Designing a minibinder for a phage tail protein

The target is a phage tail protein from Oscillospiraceae.

Target sequence: MVSITVGGKEYPLALTVQAFSDISDLCPGKDFDRINEINQLPTGDLAKVSIKILAALSNGAEEQRAFSDPAYEKQPLNTKELLNMPVKEYLSLCQGGILAIIAKAMGGETVEVEPAKKKEKAAK

Starting binder: SEEEEAEEEIERLRRLLRRLRRQARRKRRLLRRAQGKKSEVPEEEDTEEDEEEIKRLKRDPWEDQAKRIAYYSTQGQIPQVENQIKALQ

Backbone model:
Amino acid sequence: MVSITVGGKEYPLALTVQAFSDISDLCPGKDFDRINEINQLPTGDLAKVSIKILAALSNGAEEQRAFSDPAYEKQPLNTKELLNMPVKEYLSLCQGGILAIIAKAMGGETVEVEPAKKKEKAAK
Amino acid sequence: SEEEEAEEEIERLRRLLRRLRRQARRKRRLLRRAQGKKSEVPEEEDTEEDEEEIKRLKRDPWEDQAKRIAYYSTQGQIPQVENQIKALQ
């Protein structure tokens, strides 16, 4: 299972047909094969696109869970919360970049991600 | 001491950097082999596992794209780790 932790809460991520469509719409030419080019965006634009990608993947996982379990109440990642994070905190969250997360969601090879926050390492 | 802790962190980061570089080279080699290109580093030989991976990449565009995305992600991490090491020196 692919997930991301935000504010101490774990959010499952899934590359569903809906998520794939939403993410493709964010790619140059609406072409998912060009997803690697988002790293050419200015840093602020990359952050906004990355948040939308995370939200799409989280919504995908939540919709799958809700479809399989009628009693489940969806709790998708809140894009407003991410947009209001201090930039330093957000960059720590996306260690390895959004492409690592997408690669994992596609079911590909595990991508090693190094935590950006030094607070955890300084405590050792 | 703080100097010992910084030195340990630098060594940890150097180990991570070596792993990232190896992963990037392997991913690049497999992607190139799947496209029919020769290896740029003659000393590296494909294992049987690598050959099976190459076959998957040739026949499955989704797997090929996922590997490409993973490669670019690994490449992007390398300068980040290099900068972290510089900041501790």

Every structure and outcome here is a computed prediction, and none comes from a measurement.

Problem: The binder's Gln23, in helix 1, hydrogen bonds to the target's Glu112. What does Q23R do?

Solution: The change is predicted to be deleterious. Arginine might seem suited to an acidic neighbor, but the binder can no longer be placed reliably, leaving the cause unclear.

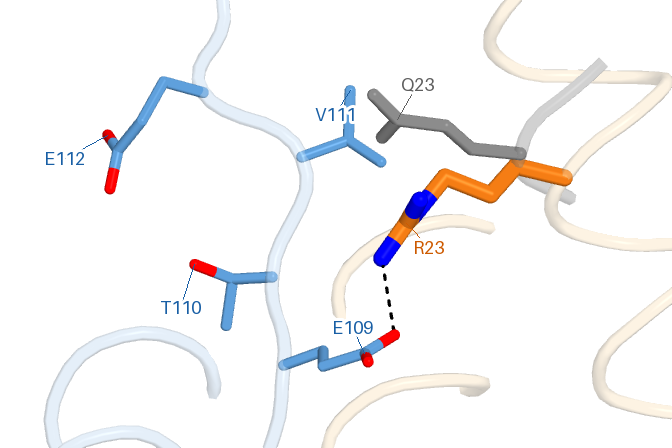
Q23R near target Glu109 and Glu112, with the old side chain gray, the new one orange and target residues blue. Here and below, any dashes link polar atoms that lie close in one sampled model; only those that persist from model to model count as bonds in the text.

Problem: Binder Arg26 forms a salt bridge with target Glu109, and binder Ile69, in helix 3, rests on target Phe32, Ile35, Leu99, Ala103 and Met106. What happens with R26H and I69V, plus E5K and L13K at positions without lasting contacts?

Solution: The calculation disfavors the set and finds no convincing binding mode. Losing a charge pair or shrinking a hydrophobic anchor could each contribute.

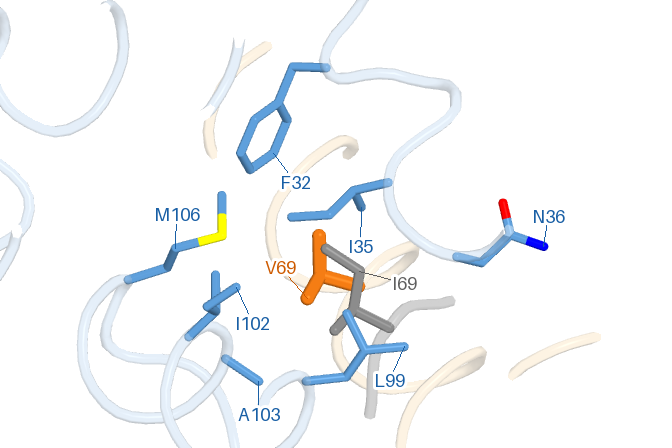
I69V among target Phe32, Ile35, Leu99 and Met106.

Problem: Binder Gln65 touches target Met106, while binder Gln80 has no steady partner. How do Q65R and Q80Y fare?

Solution: The pair is predicted to be neutral and is not kept. The new Arg65 forms a salt bridge with target Asp33, perhaps just trading one contact for another.

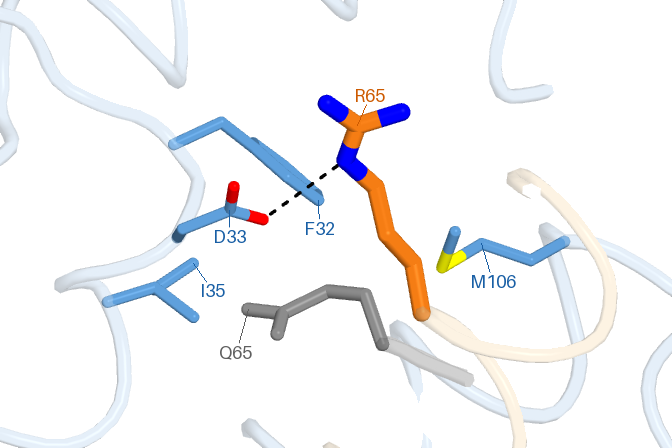
Q65R beside target Asp33 and Met106.

Problem: Binder Ser73 lies against target Leu99 and Ala100 and hydrogen bonds to the backbone of Gly96 and Ala100. Binder Ala70 grazes target Ala103. What follows from S73I and A70Q, with R56P and Q80Y at unengaged positions?

Solution: Predicted binding is weaker, with no dependable arrangement. Larger side chains may crowd the target, or proline may disrupt the binder's helix 2.

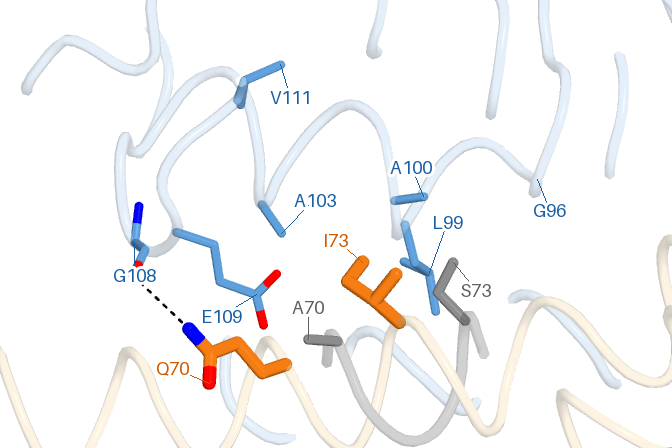
S73I and A70Q near target Leu99, Ala100 and Ala103.

Problem: Binder Gln65 and Ala66 both touch target Met106, whereas binder Gly76 and Gln80 lack stable contacts. What about Q65R, A66R, G76D and Q80Y?

Solution: The modelled interface improves, making this the best design so far. The binder shifts, and its Ser73 loses the bond to target Gly96. Its Arg65 meets target Phe32 and Met106 and pairs with Asp33, its Arg66 touches Met106, and its Asp76 hydrogen bonds to Asn39. Since Q65R with Q80Y is neutral, A66R, G76D or both probably matter, possibly in concert with that pair.

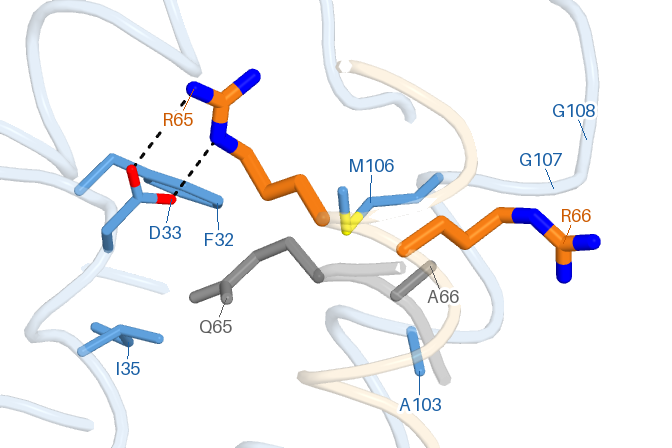
Q65R and A66R with target Phe32, Asp33 and Met106.

Problem: Binder Ser73 still sits against target Leu99 and Ala100, bonding to the latter's backbone. What is the effect of S73F?

Solution: It is strongly disfavored by the calculation, which gives no trustworthy complex. An aromatic ring probably cannot fit where the two helices approach so closely.

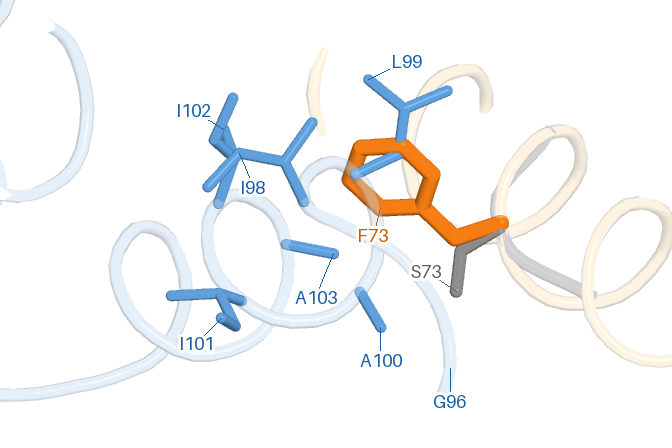
S73F laid onto the earlier design's pose, near target Leu99 and Ala100.

Problem: In the best design so far, neither Gln23 nor Lys67 holds a steady contact with the target. What do Q23R and K67A do together?

Solution: Predicted binding is much stronger, and both changes are carried forward. The binder shifts again. Its Arg23 bonds to the backbone of target Glu109, its Arg19 and Arg23 lie against Val111, and its Glu9 reaches Ala116 and Lys117. Helix 1's new hold on this target loop may explain the gain. Q23R alone is disfavored in the starting design, so its effect appears to depend on K67A or the earlier changes.

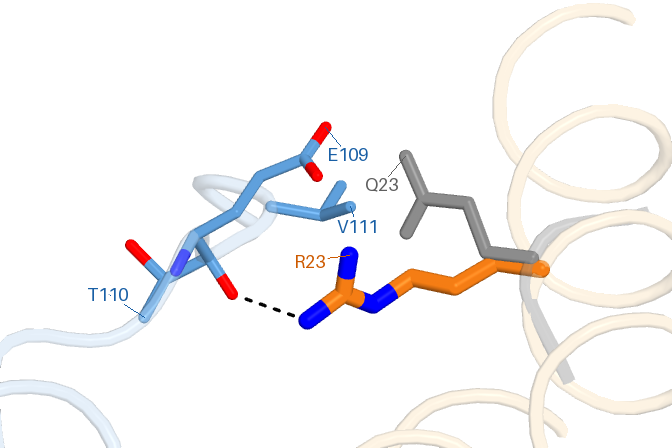
Q23R near target Glu109 and Val111, with the old binder laid onto the new pose.

Problem: The binder's Arg66 now bonds to the backbone of target Met106 and Gly107. Its Ser73 touches Leu99 and Ala100, its Asp76 bonds to Asn39, and its Gln84 meets Pro115 and Ala116. How does the combination R66I, S73I, D76A and Q84K fare?

Solution: It is predicted to be highly deleterious, and the binder's placement becomes uncertain. Lost hydrogen bonds and crowding at position 73 are plausible causes that this round cannot separate.

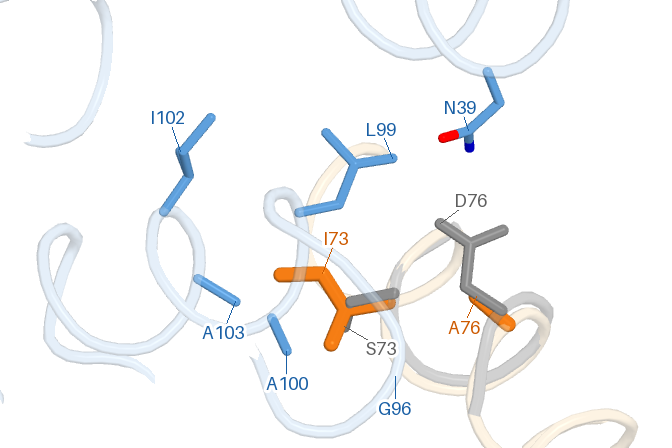
S73I and D76A laid onto the earlier design's pose, near target Asn39, Leu99 and Ala100.

Problem: Binder Gln77 bonds to the backbone of target Val111 and touches Val113. What if Q77A accompanies S73V, at the position facing target Leu99 and Ala100?

Solution: Predicted binding is far weaker, with no reliable docking. Valine's branched side chain may be too wide here, and alanine cannot replace glutamine's hydrogen bond.

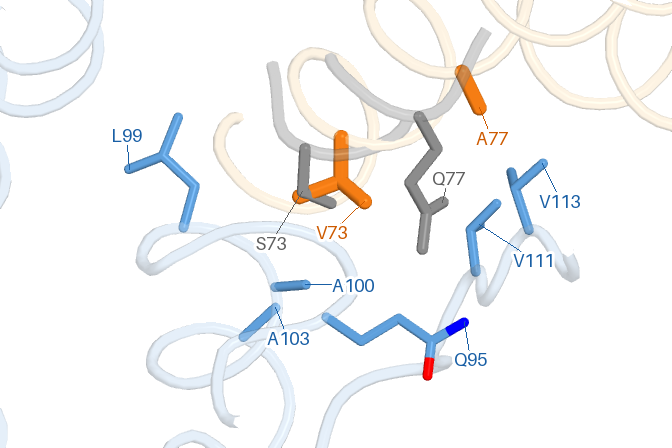
S73V and Q77A with target Leu99, Ala100, Val111 and Val113.

Problem: Besides making its backbone hydrogen bonds, binder Arg66 lies along target Met106, Gly107 and Gly108. What does R66L do?

Solution: The modelled interface deteriorates. Leucine still touches target Met106 and Gly108, but its side chain cannot donate hydrogen bonds, suggesting that arginine's polar tip matters here.

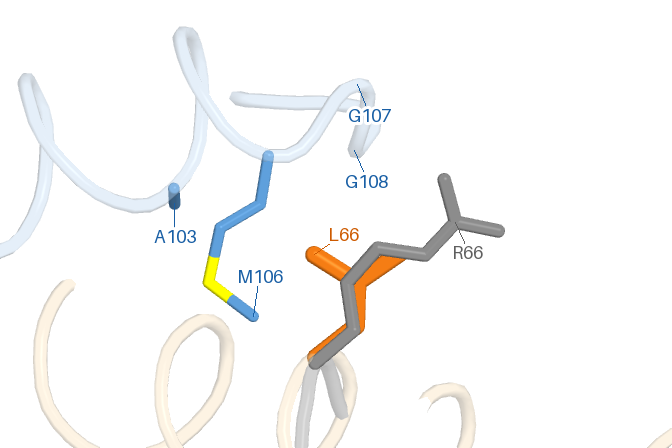
R66L beside target Met106, Gly107 and Gly108.

Problem: The binder's Leu13 brushes target Ala116, its Leu16 touches Val113, and its Arg23 and Arg66 bond to the target's backbone. What comes of L13R, L16F, R23A and R66N?

Solution: The calculation strongly disfavors them. In a shifted pose, binder Phe16 spans target Val111 through Val113, but binder Ala23 and Asn66 make none of the arginines' hydrogen bonds. The added packing probably cannot offset those losses.

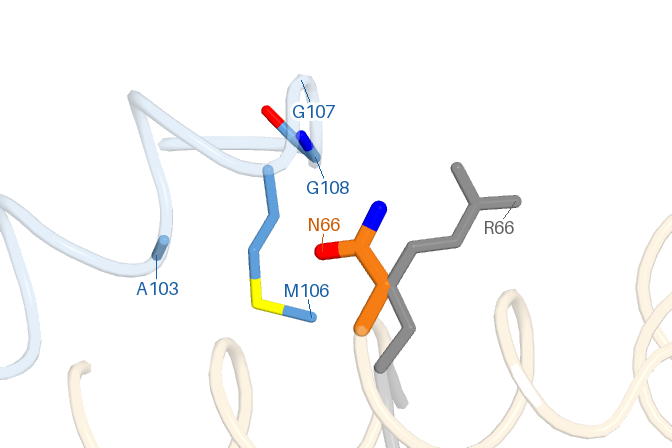
R66N near target Met106, Gly107 and Gly108.

Problem: Binder Leu20 rests on target Val111, and binder Ala70 only skims target Ala103. How do L20V and A70M affect the complex?

Solution: The modelled interface deteriorates sharply. Binder Met70 reaches target Glu109 and Val111, but binder Val20 and Arg19 lose Val111, and binder Arg23 loses its bond to Glu109. Methionine may displace helix 1 from the loop, or valine may be too short.

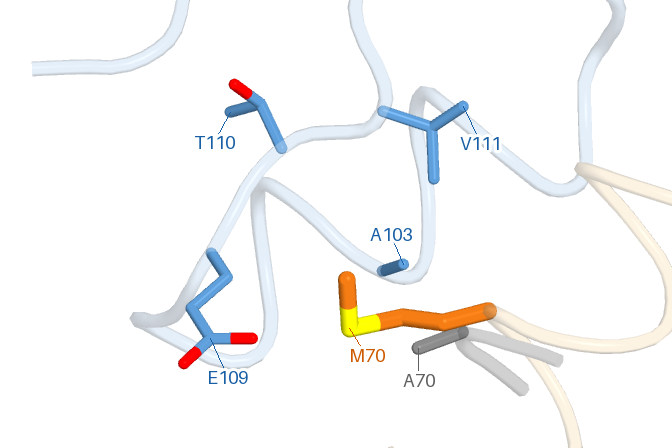
A70M with target Ala103, Glu109 and Val111.

Problem: Binder Ile69 nestles among target Phe32, Ile102, Ala103 and Met106. What does I69M bring?

Solution: Predicted binding is about the same, so isoleucine stays. Methionine also reaches target Ile35 and Leu99, but binder Arg66 and Gln84 lose some packing, which may cancel the gain.

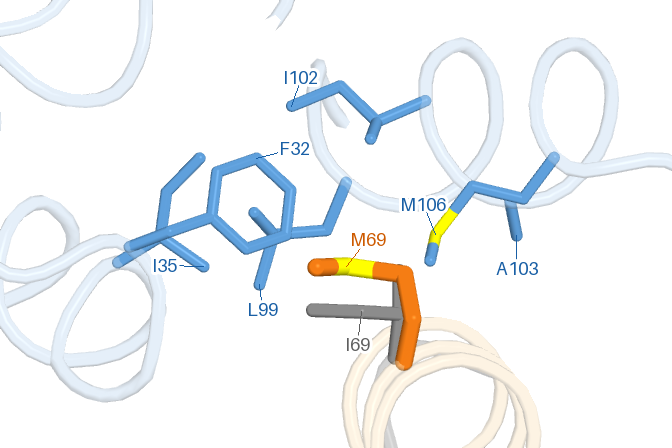
I69M among target Phe32, Ile35, Leu99 and Met106.

Problem: Binder Ser73 touches target Leu99 and Ala100, with no hydrogen bond to the target in this pose. What happens with S73A?

Solution: The change is predicted to be beneficial and joins the best design so far. Alanine keeps the same contacts, and binder Leu88 gains one with target Lys119. Alanine likely suits this tight spot because it favors a helix and avoids burying an unpaired hydroxyl.

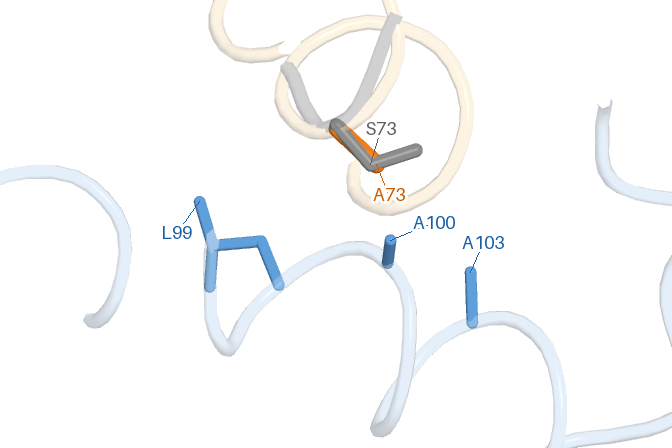
S73A beside target Leu99, Ala100 and Ala103.

Problem: Binder Ile69 still contacts target Phe32, Ile102, Ala103 and Met106. How does I69M behave with the binder's Ala73 in place?

Solution: Again it is predicted to be neutral and is not kept. Methionine adds target Ile35 and Leu99, while binder Leu88 loses target Lys119. Wider contact alone seems to offer no advantage here.

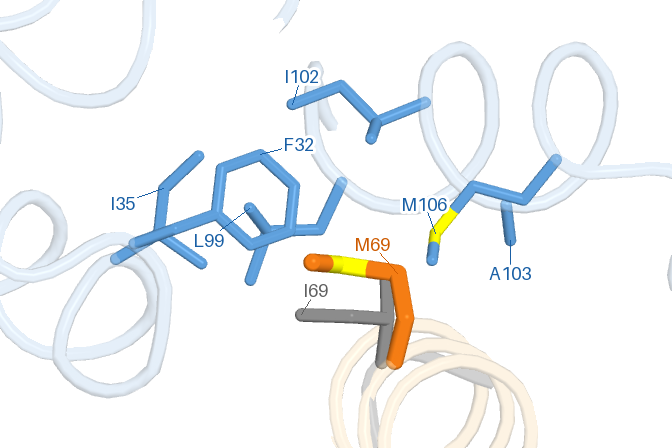
I69M with target Ile35, Leu99, Ile102 and Ala103.

Problem: The binder's Arg23 holds target Glu109 and Val111, and its Tyr80 now covers Gln95, Gly96 and Val113. Its Glu2 and Ala87 just graze Lys121 and Lys119, respectively. What results from E2D, R23D, Y80L and A87I?

Solution: Much weaker binding is predicted. The binder shifts, its Asp23 lacks the backbone bond, and the other new side chains find no steady partners. A negative charge near the target's glutamates and the loss of tyrosine's broad ring are both plausible causes.

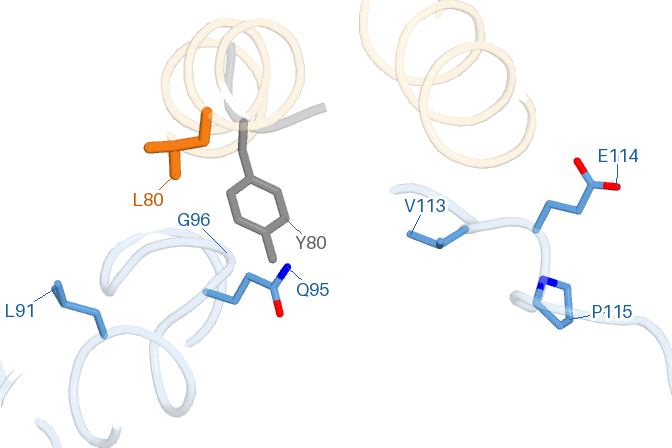
Y80L near target Gln95, Gly96 and Val113.

The best design overall carries Q23R, Q65R, A66R, K67A, S73A, G76D and Q80Y. The calculation favors it strongly over the start and models its interface with confidence.

Final binder: SEEEEAEEEIERLRRLLRRLRRRARRKRRLLRRAQGKKSEVPEEEDTEEDEEEIKRLKRDPWEDRRARIAYYATQDQIPYVENQIKALQ

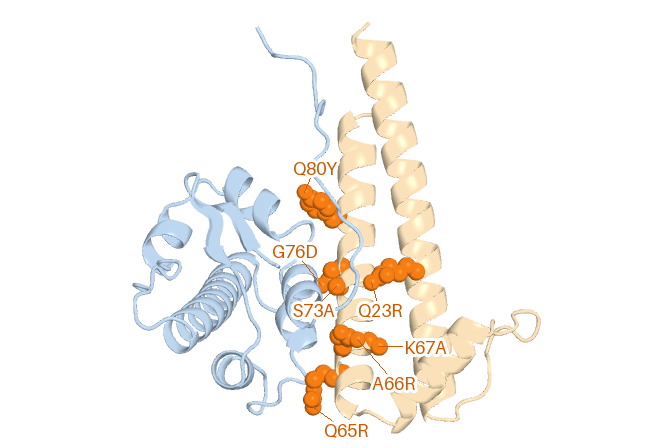
The final complex, with the target pale blue, the binder pale orange and side chains that differ from the start as orange spheres.

The predictions favor a binder whose helix 3 covers the target's hydrophobic patch around Phe32 and Met106, using Trp62 and either isoleucine or methionine at position 69. Binder position 73 does best small, with alanine preferred to serine, and position 66 favors arginine, which can bond to the target's backbone.

Other favored residues are supported only by combined changes. In helix 3, binder Arg65 and Asp76 pair with target Asp33 and Asn39, while binder Gln77 and Tyr80 offer a hydrogen bond and a broad ring near target Val111 and Val113. From helix 1, binder Leu20 and Arg23 hold that same loop through packing and a backbone bond. The predictions argue against bulk at position 73, and against giving up hydrogen bonds to the target's backbone in exchange for hydrophobic contact.